# A minibinder against a putative addiction module antidote protein

The target is a putative addiction module antidote protein from Pseudomonadota, possibly a single domain of it. Its site combines an extended stretch near the N-terminus with the helices that follow. The 85-residue binder meets it with a three-stranded sheet and its second helix.

Target sequence: MVKISELKRFDMADHLDSEEAIADYLSMILEEDDPEAFIQALGTVARARSMKEIAEKTGLNRESLYKALSGDSSPRYETIAKVVGALGLKIAIVPQTVH

Starting binder: DKKIEKFIEKVESELKNSKSNEIEEMLPLSSAIFGIRLNKKDGKRYKLDFFVKAPGDKLSSSILLLIMLIIFKVRRAVRDYFKNQ

Computed backbone of the complex, before any changes:
């Protein structure tokens, strides 16, 4: 029987070390159509890069940023856009395919 | 896909039915083994930890993305359970 003690601790932050990895992760979450989950994913990414650096780049208070990205709040789009920009990313609007 | 859905359903079932404050589950993923440990705390608090075993400590990009998706789904399922307690 395999014991969990035989497995190595996995920290998502260790694998979010490039813009490509971050974009892949966030894009995967966006496909779930779950706004709360996306906000939480931004929090995970911000912690992976450094909450301090993200706060400095956005001009936002660290505690406010932590709360806003916890997934239990409804941050303003302005906050979301600032965080995405601080991560070196852009939000693009594409049309859905309809007939 | 079905393998992930069954894993999530198993975690959800253990959340509802298990008397233990500690839940551990593992899922083989091709060349890797993925695991979780959930520790229930006082009130609605909990700690959720993730574990992986892979040959040579290497994960392919596809396996890594799969693990990230499973982690997302597990986190959501656990959070939803405790929100509804």
């Amino acid at each position: 029987m395999v014991k969990i003690s035989e497995l190595k601790r996995f920290d998502m932050a260790d694998h979010l070390d490039s813009e490509e990895a971050i974009a892949d992760y966030l894009s995967m979450i966006l496909e779930e159509d779950d706004p709360e989950a996306f906000i939480q994913a931004l929090g995970t990414v911000a912690r992976a890069r450094s909450m301090k650096e993200i706060a400095e780049k956005t001009g936002l208070n660290r505690e406010s940023l932590y709360k806003a990205l916890s997934g239990d709040s409804s941050p303003r789009y302005e906050t979301i856009a600032k965080v995405v920009g601080a991560l070196g990313l852009k939000i693009a609007i594409v049309p859905q395919t309809v007939h | 896909d079905k393998k992930i859905e069954k894993f999530i359903e198993k975690v959800e079932s253990e959340l509802k039915n298990s008397k233990s404050n500690e839940i551990e589950e593992m899922l083989p993923l091709s060349s890797a083994i993925f695991g979780i440990r959930l520790n229930k705390k006082d009130g609605k608090r909990y700690k959720l930890d993730f574990f992986v075993k892979a040959p040579g400590d290497k994960l392919s990009s596809s396996i890594l993305l799969l693990i990230m998706l499973i982690i997302f789904k597990v986190r959501r399922a656990v959070r939803d359970y405790f929100k509804n307690q």

All structures and changes in binding here are computed, not measured. Substitutions are always in the binder, and each mutant is built on and compared with the reference, the best design so far.

## Helix 2 and the neighboring sheet

K83N replaces a helix 2 lysine that forms a salt bridge with target Glu36. If the binder is given K83N, it is predicted to bind about as before. Asn83 has no steady contact, so this bridge seems dispensable, perhaps because binder Arg79 also reaches Glu36.

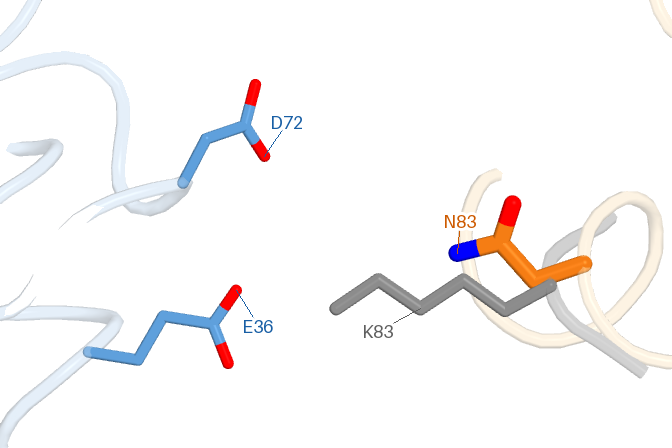
K83N beside target Glu36 and Asp72, with the old side chain gray, the new one orange and target residues blue. Here and below, any dashes link polar atoms that lie close in one sampled model; only those that persist from model to model count as bonds in the text.

F51Y alters a strand 3 ring lying against target Ile4, Leu7, Lys8 and Arg9. Predicted binding after F51Y is about the same. Tyrosine keeps those contacts, suggesting room for its hydroxyl.

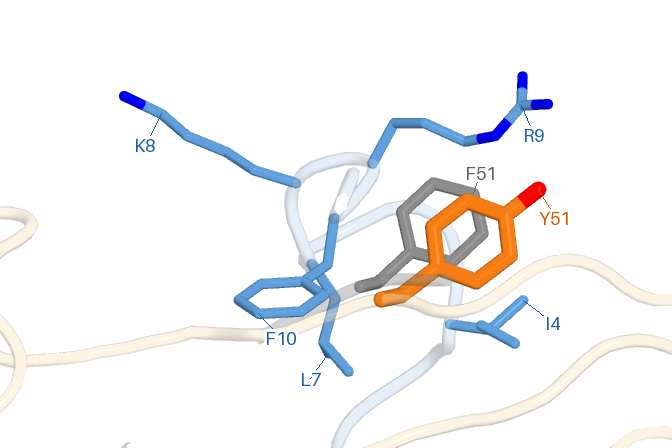
F51Y with target Ile4, Leu7, Lys8, Arg9 and Phe10.

I36V shortens a strand 2 residue that only grazes target Ile4. When it is introduced, modelled binding is essentially unchanged. Valine grazes Ile4 too, so the lost carbon probably contributes little.

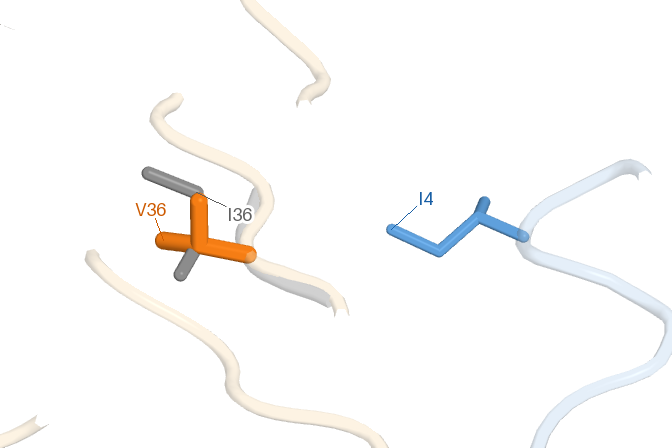
I36V near target Ile4.

L65H and R76Y change helix 2, where Leu65 brushes target Asp24 and Met28, and Arg76 forms salt bridges with target Glu32 and Asp34. For predicted binding, the pair is neutral. His65 stays peripheral and Tyr76 merely brushes Asp34, suggesting that these bridges can be spared too.

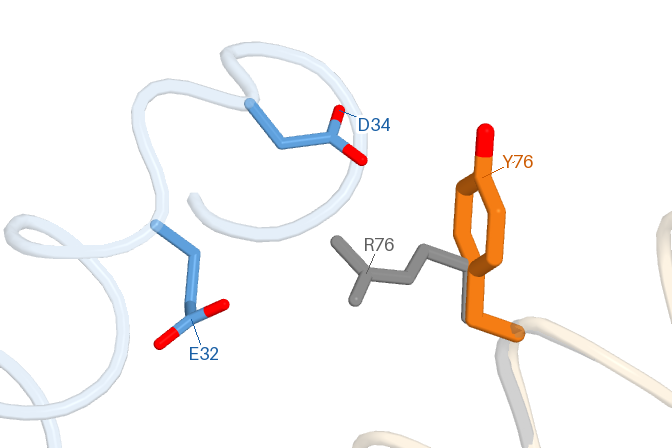
R76Y with target Glu32 and Asp34.

L69V trims a helix 2 residue resting on target Met28. With it, the binder is expected to bind more readily, and this mutant becomes the reference. Valine still touches Met28, while binder Ile71 loses target Met12 and binder Arg79 loses its bridge to target Glu36. These contacts do not explain the gain.

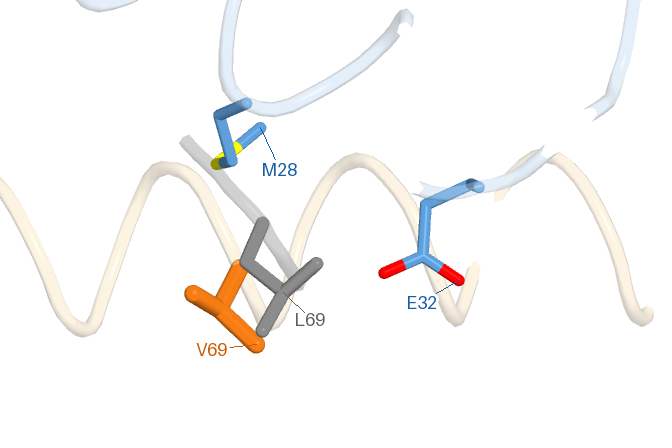
L69V with target Met28 and Glu32.

## The sheet face and the helix beside target Phe10

R37P and R75L replace two arginines. Arg37, in strand 2, lies against target Ile4 and near the like-charged target Arg9, while Arg75 skims target Tyr25 and Thr44. The predicted verdict is strongly unfavorable, and no reliable complex emerges. Proline lacks a backbone NH and may disrupt the sheet, though R75L could contribute.

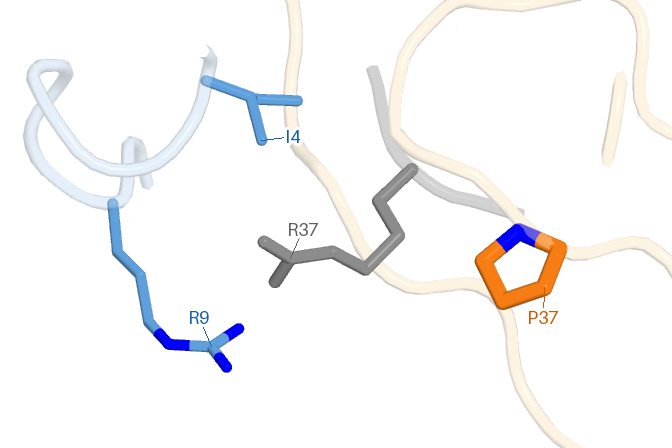
R37P, overlaid on the earlier design's pose, with target Ile4 and Arg9.

F51K and R76L remove the ring on target Ile4, Leu7, Lys8 and Arg9, along with a salt bridge to target Glu32. Given both, the binder is predicted to bind worse. Lys51 keeps only Leu7 and Lys8, Leu76 grazes target Ala37 and Gln40, and binder Asp49 loses its bridge to Arg9. Since position 76 tolerates tyrosine, the missing ring at 51 is the likelier cause.

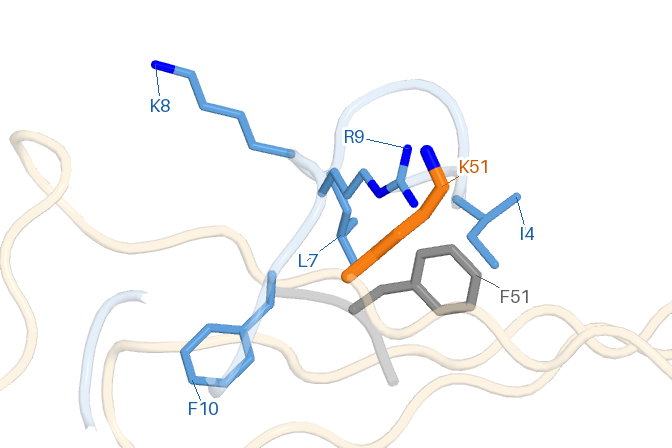
F51K with target Ile4, Leu7, Lys8, Arg9 and Phe10.

I67S puts a small polar residue where helix 2 meets target Phe10. Computed binding afterward is about the same. Serine still touches Phe10 and binder Leu59 gains target His15, so neighbors may compensate for the lost bulk.

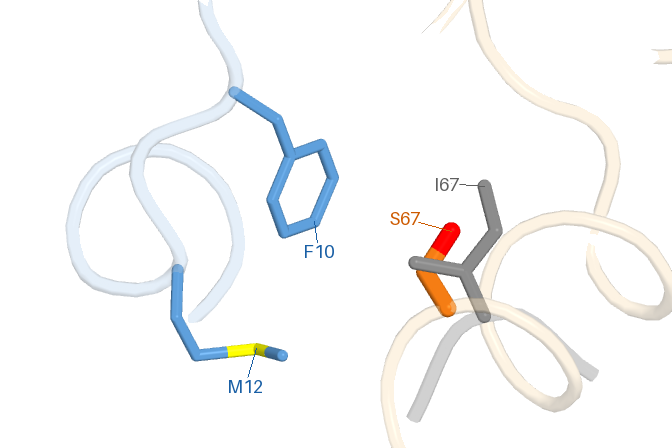
I67S with target Phe10 and Met12.

K53R and R75K exchange basic residues. Lys53, in strand 3, touches target Leu7, and Arg75 skims target Tyr25 and Thr44. When both are introduced, predicted binding improves, and the reference takes both. Arg53 keeps Leu7, reaches target Val2 and forms a salt bridge with target Glu6, while Lys75 only brushes target Gln40. Binder Phe72 also gains target Met28. Arginine's longer reach is a plausible reason, but neither substitution is tested alone.

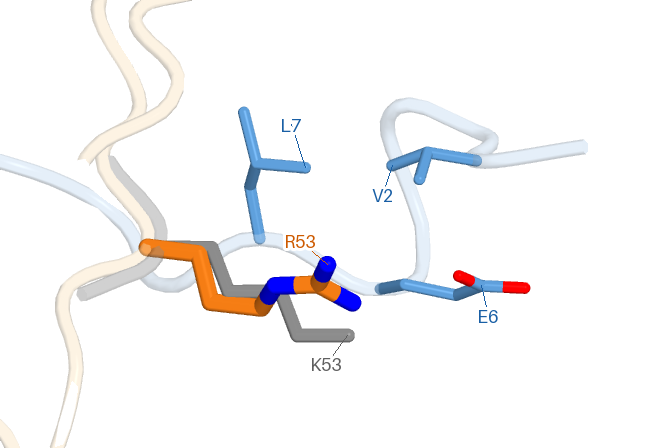
K53R with target Val2, Glu6 and Leu7.

## Helix 1 and the sheet-and-helix binding face

E9R reverses a charge in helix 1, at a residue with no steady target contact. For modelled binding, it is neutral. Arginine finds no partner either, as suits a position away from the interface.

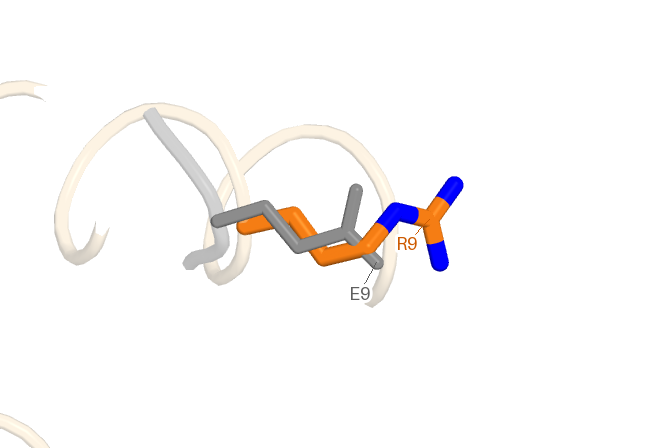
E9R, with no target residue close enough to be drawn.

R53Q and R79S remove two positive charges. Arg53 contacts target Val2, Glu6 and Leu7, while Arg79 now bridges to target Asp34 and lies against target Glu36. The resulting binder is predicted to bind far less readily. Gln53 keeps only Leu7 and Ser79 has no steady contact. Losing salt bridges at both ends of the site may be responsible, in unknown shares.

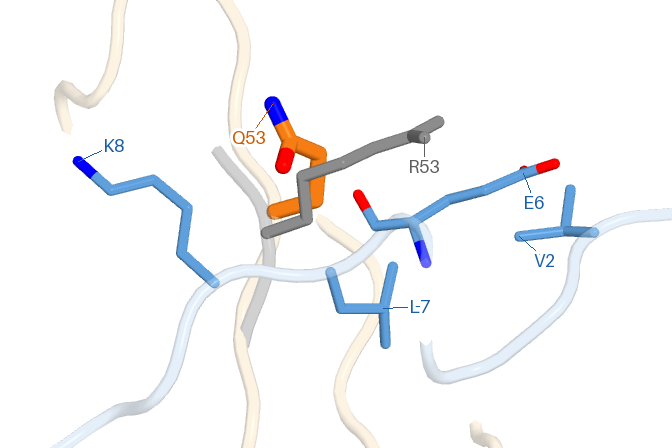
R53Q with target Val2, Glu6, Leu7 and Lys8.

R37F and F72M change the arginine on target Ile4 and the helix 2 ring on target Met28, Glu32 and Ala37. The computed verdict is strongly unfavorable. Phe37 makes no steady contact, and Met72 shifts to target Ile29 and Glu32. Either the lost Ile4 contact or the loss of a broad, rigid ring could account for this.

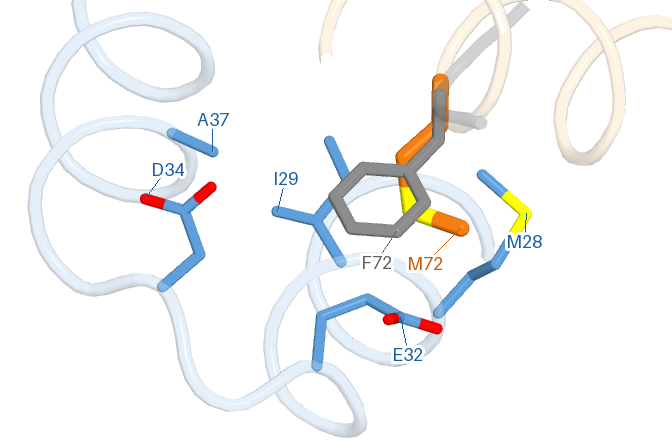
F72M with target Met28, Ile29, Glu32, Asp34 and Ala37.

F50S and R76A shrink two residues. Phe50 touches target Phe10 and shares a backbone hydrogen bond with it, while Arg76 bridges to target Glu32. Given these, the binder is expected to bind far worse, and no dependable pose is found. Serine could keep the backbone bond, so lost packing by the Phe50 ring, possibly within the binder too, is the main suspect, though R76A may contribute.

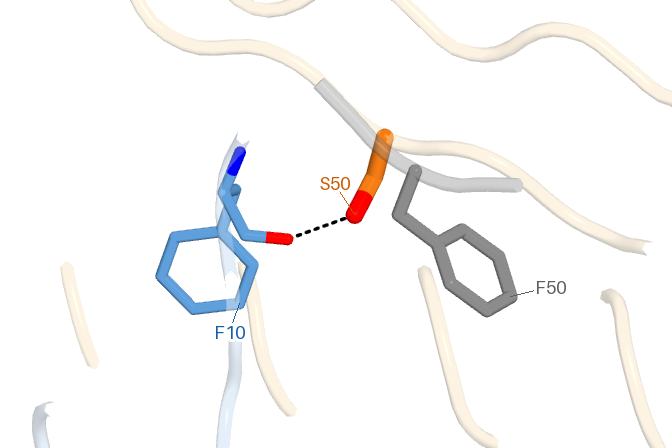
F50S with target Phe10.

## The target's N-terminal stretch and the patch around Phe10 and His15

M26R and L59M change a strand 1 residue covering target Val2, Lys3, Ile4 and Leu7, and a loop residue on target Phe10. Predicted binding after them is about the same. Arg26 touches target Met1 and Ile4 and hydrogen-bonds to the Val2 backbone, while Met59 keeps Phe10. The new bond may offset lost contacts, including those of binder Arg53 with target Glu6 and Leu7.

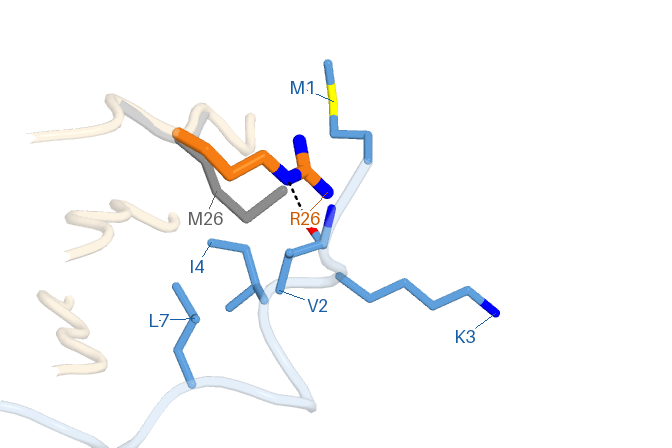
M26R with target Met1, Val2, Lys3, Ile4 and Leu7.

K47R and L59I alter a strand 3 lysine near the like-charged target Arg9, and the loop leucine on target Phe10. When they are introduced, modelled binding improves, and both join the reference. Arg47 remains near Arg9, whereas Ile59 touches target His15 as well as Phe10. A closer fit from the branched isoleucine is plausible, although its effect is not isolated.

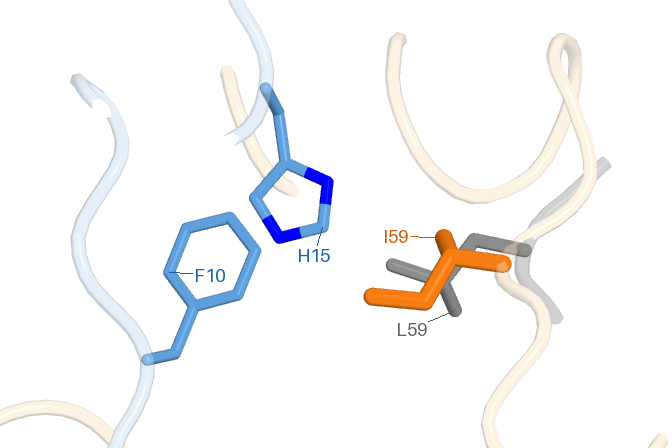
L59I with target Phe10 and His15.

L64R and I67V change two helix 2 residues on target Phe10, with Leu64 also touching target His15. For predicted binding, the pair is detrimental. Val67 keeps Phe10, but Arg64 leaves it and only grazes target His15, Asp17 and Ala21. Binder Phe50 also loses its packing against Phe10. Since position 67 accepts even serine, placing a charge at 64 is the likelier problem.

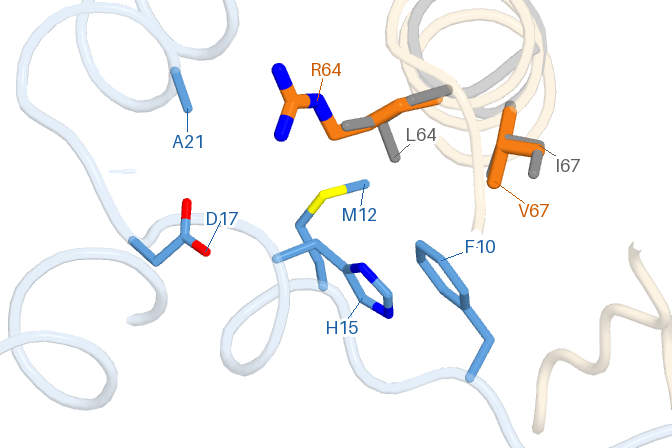
L64R and I67V with target Phe10, Met12, His15, Asp17 and Ala21.

G35L and R79I replace a strand 2 glycine that skims target Ile4 and Leu7, and the arginine on target Asp34 and Glu36. The binder is now expected to bind far less readily. Leu35 presses on Ile4, which binder Glu24 and Met26 no longer hold, and Ile79 has no steady contact. Crowding in the sheet, the lost salt bridge or both may be to blame.

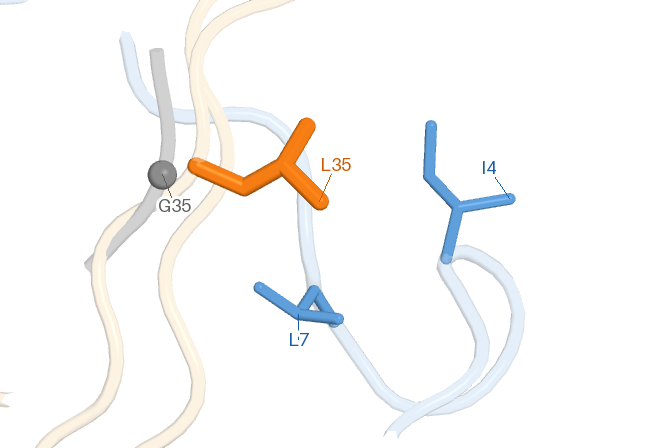
G35L with target Ile4 and Leu7.

## The resulting complex

The best design carries K47R, K53R, L59I, L69V and R75K. It is predicted to bind far better than the starting binder, and its interface is modelled with confidence.

Best design: DKKIEKFIEKVESELKNSKSNEIEEMLPLSSAIFGIRLNKKDGKRYRLDFFVRAPGDKISSSILLLIMVIIFKVKRAVRDYFKNQ

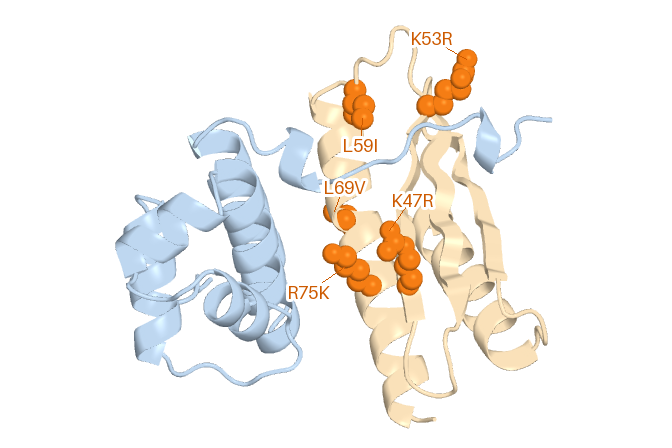
The whole complex, with the target pale blue, the binder pale orange and side chains that differ from the start as orange spheres.

## What this target wants

The predictions favor a strand that pairs with the target's N-terminal stretch, through backbone hydrogen bonds from binder Phe50 and Val52 to target Phe10 and Lys8. An aromatic ring at binder position 51, phenylalanine or tyrosine, covers target Ile4 and Leu7, while binder Asp49 pairs with target Arg9.

Around target Phe10, they favor nonpolar side chains, particularly binder Phe50, Ile59 and Leu64. Against the target's helices, they favor binder Val69 and Phe72 on target Met28, and binder Arg79 at acidic target Asp34 and Glu36. Arginine also appears to suit binder position 53, although its bridge to target Glu6 is absent from the best design's model. Binder positions 9, 36, 67 and 83 tolerate the changes tried, as do 26, 65 and 76 in some pairings.

The predictions argue against losing the rings at binder positions 50, 51 and 72, adding bulk at Gly35, putting a charge at 64, or replacing Arg37, Arg53 or Arg79 with uncharged residues. Each of these warnings comes from a double mutant, so the blame on any one position remains an inference.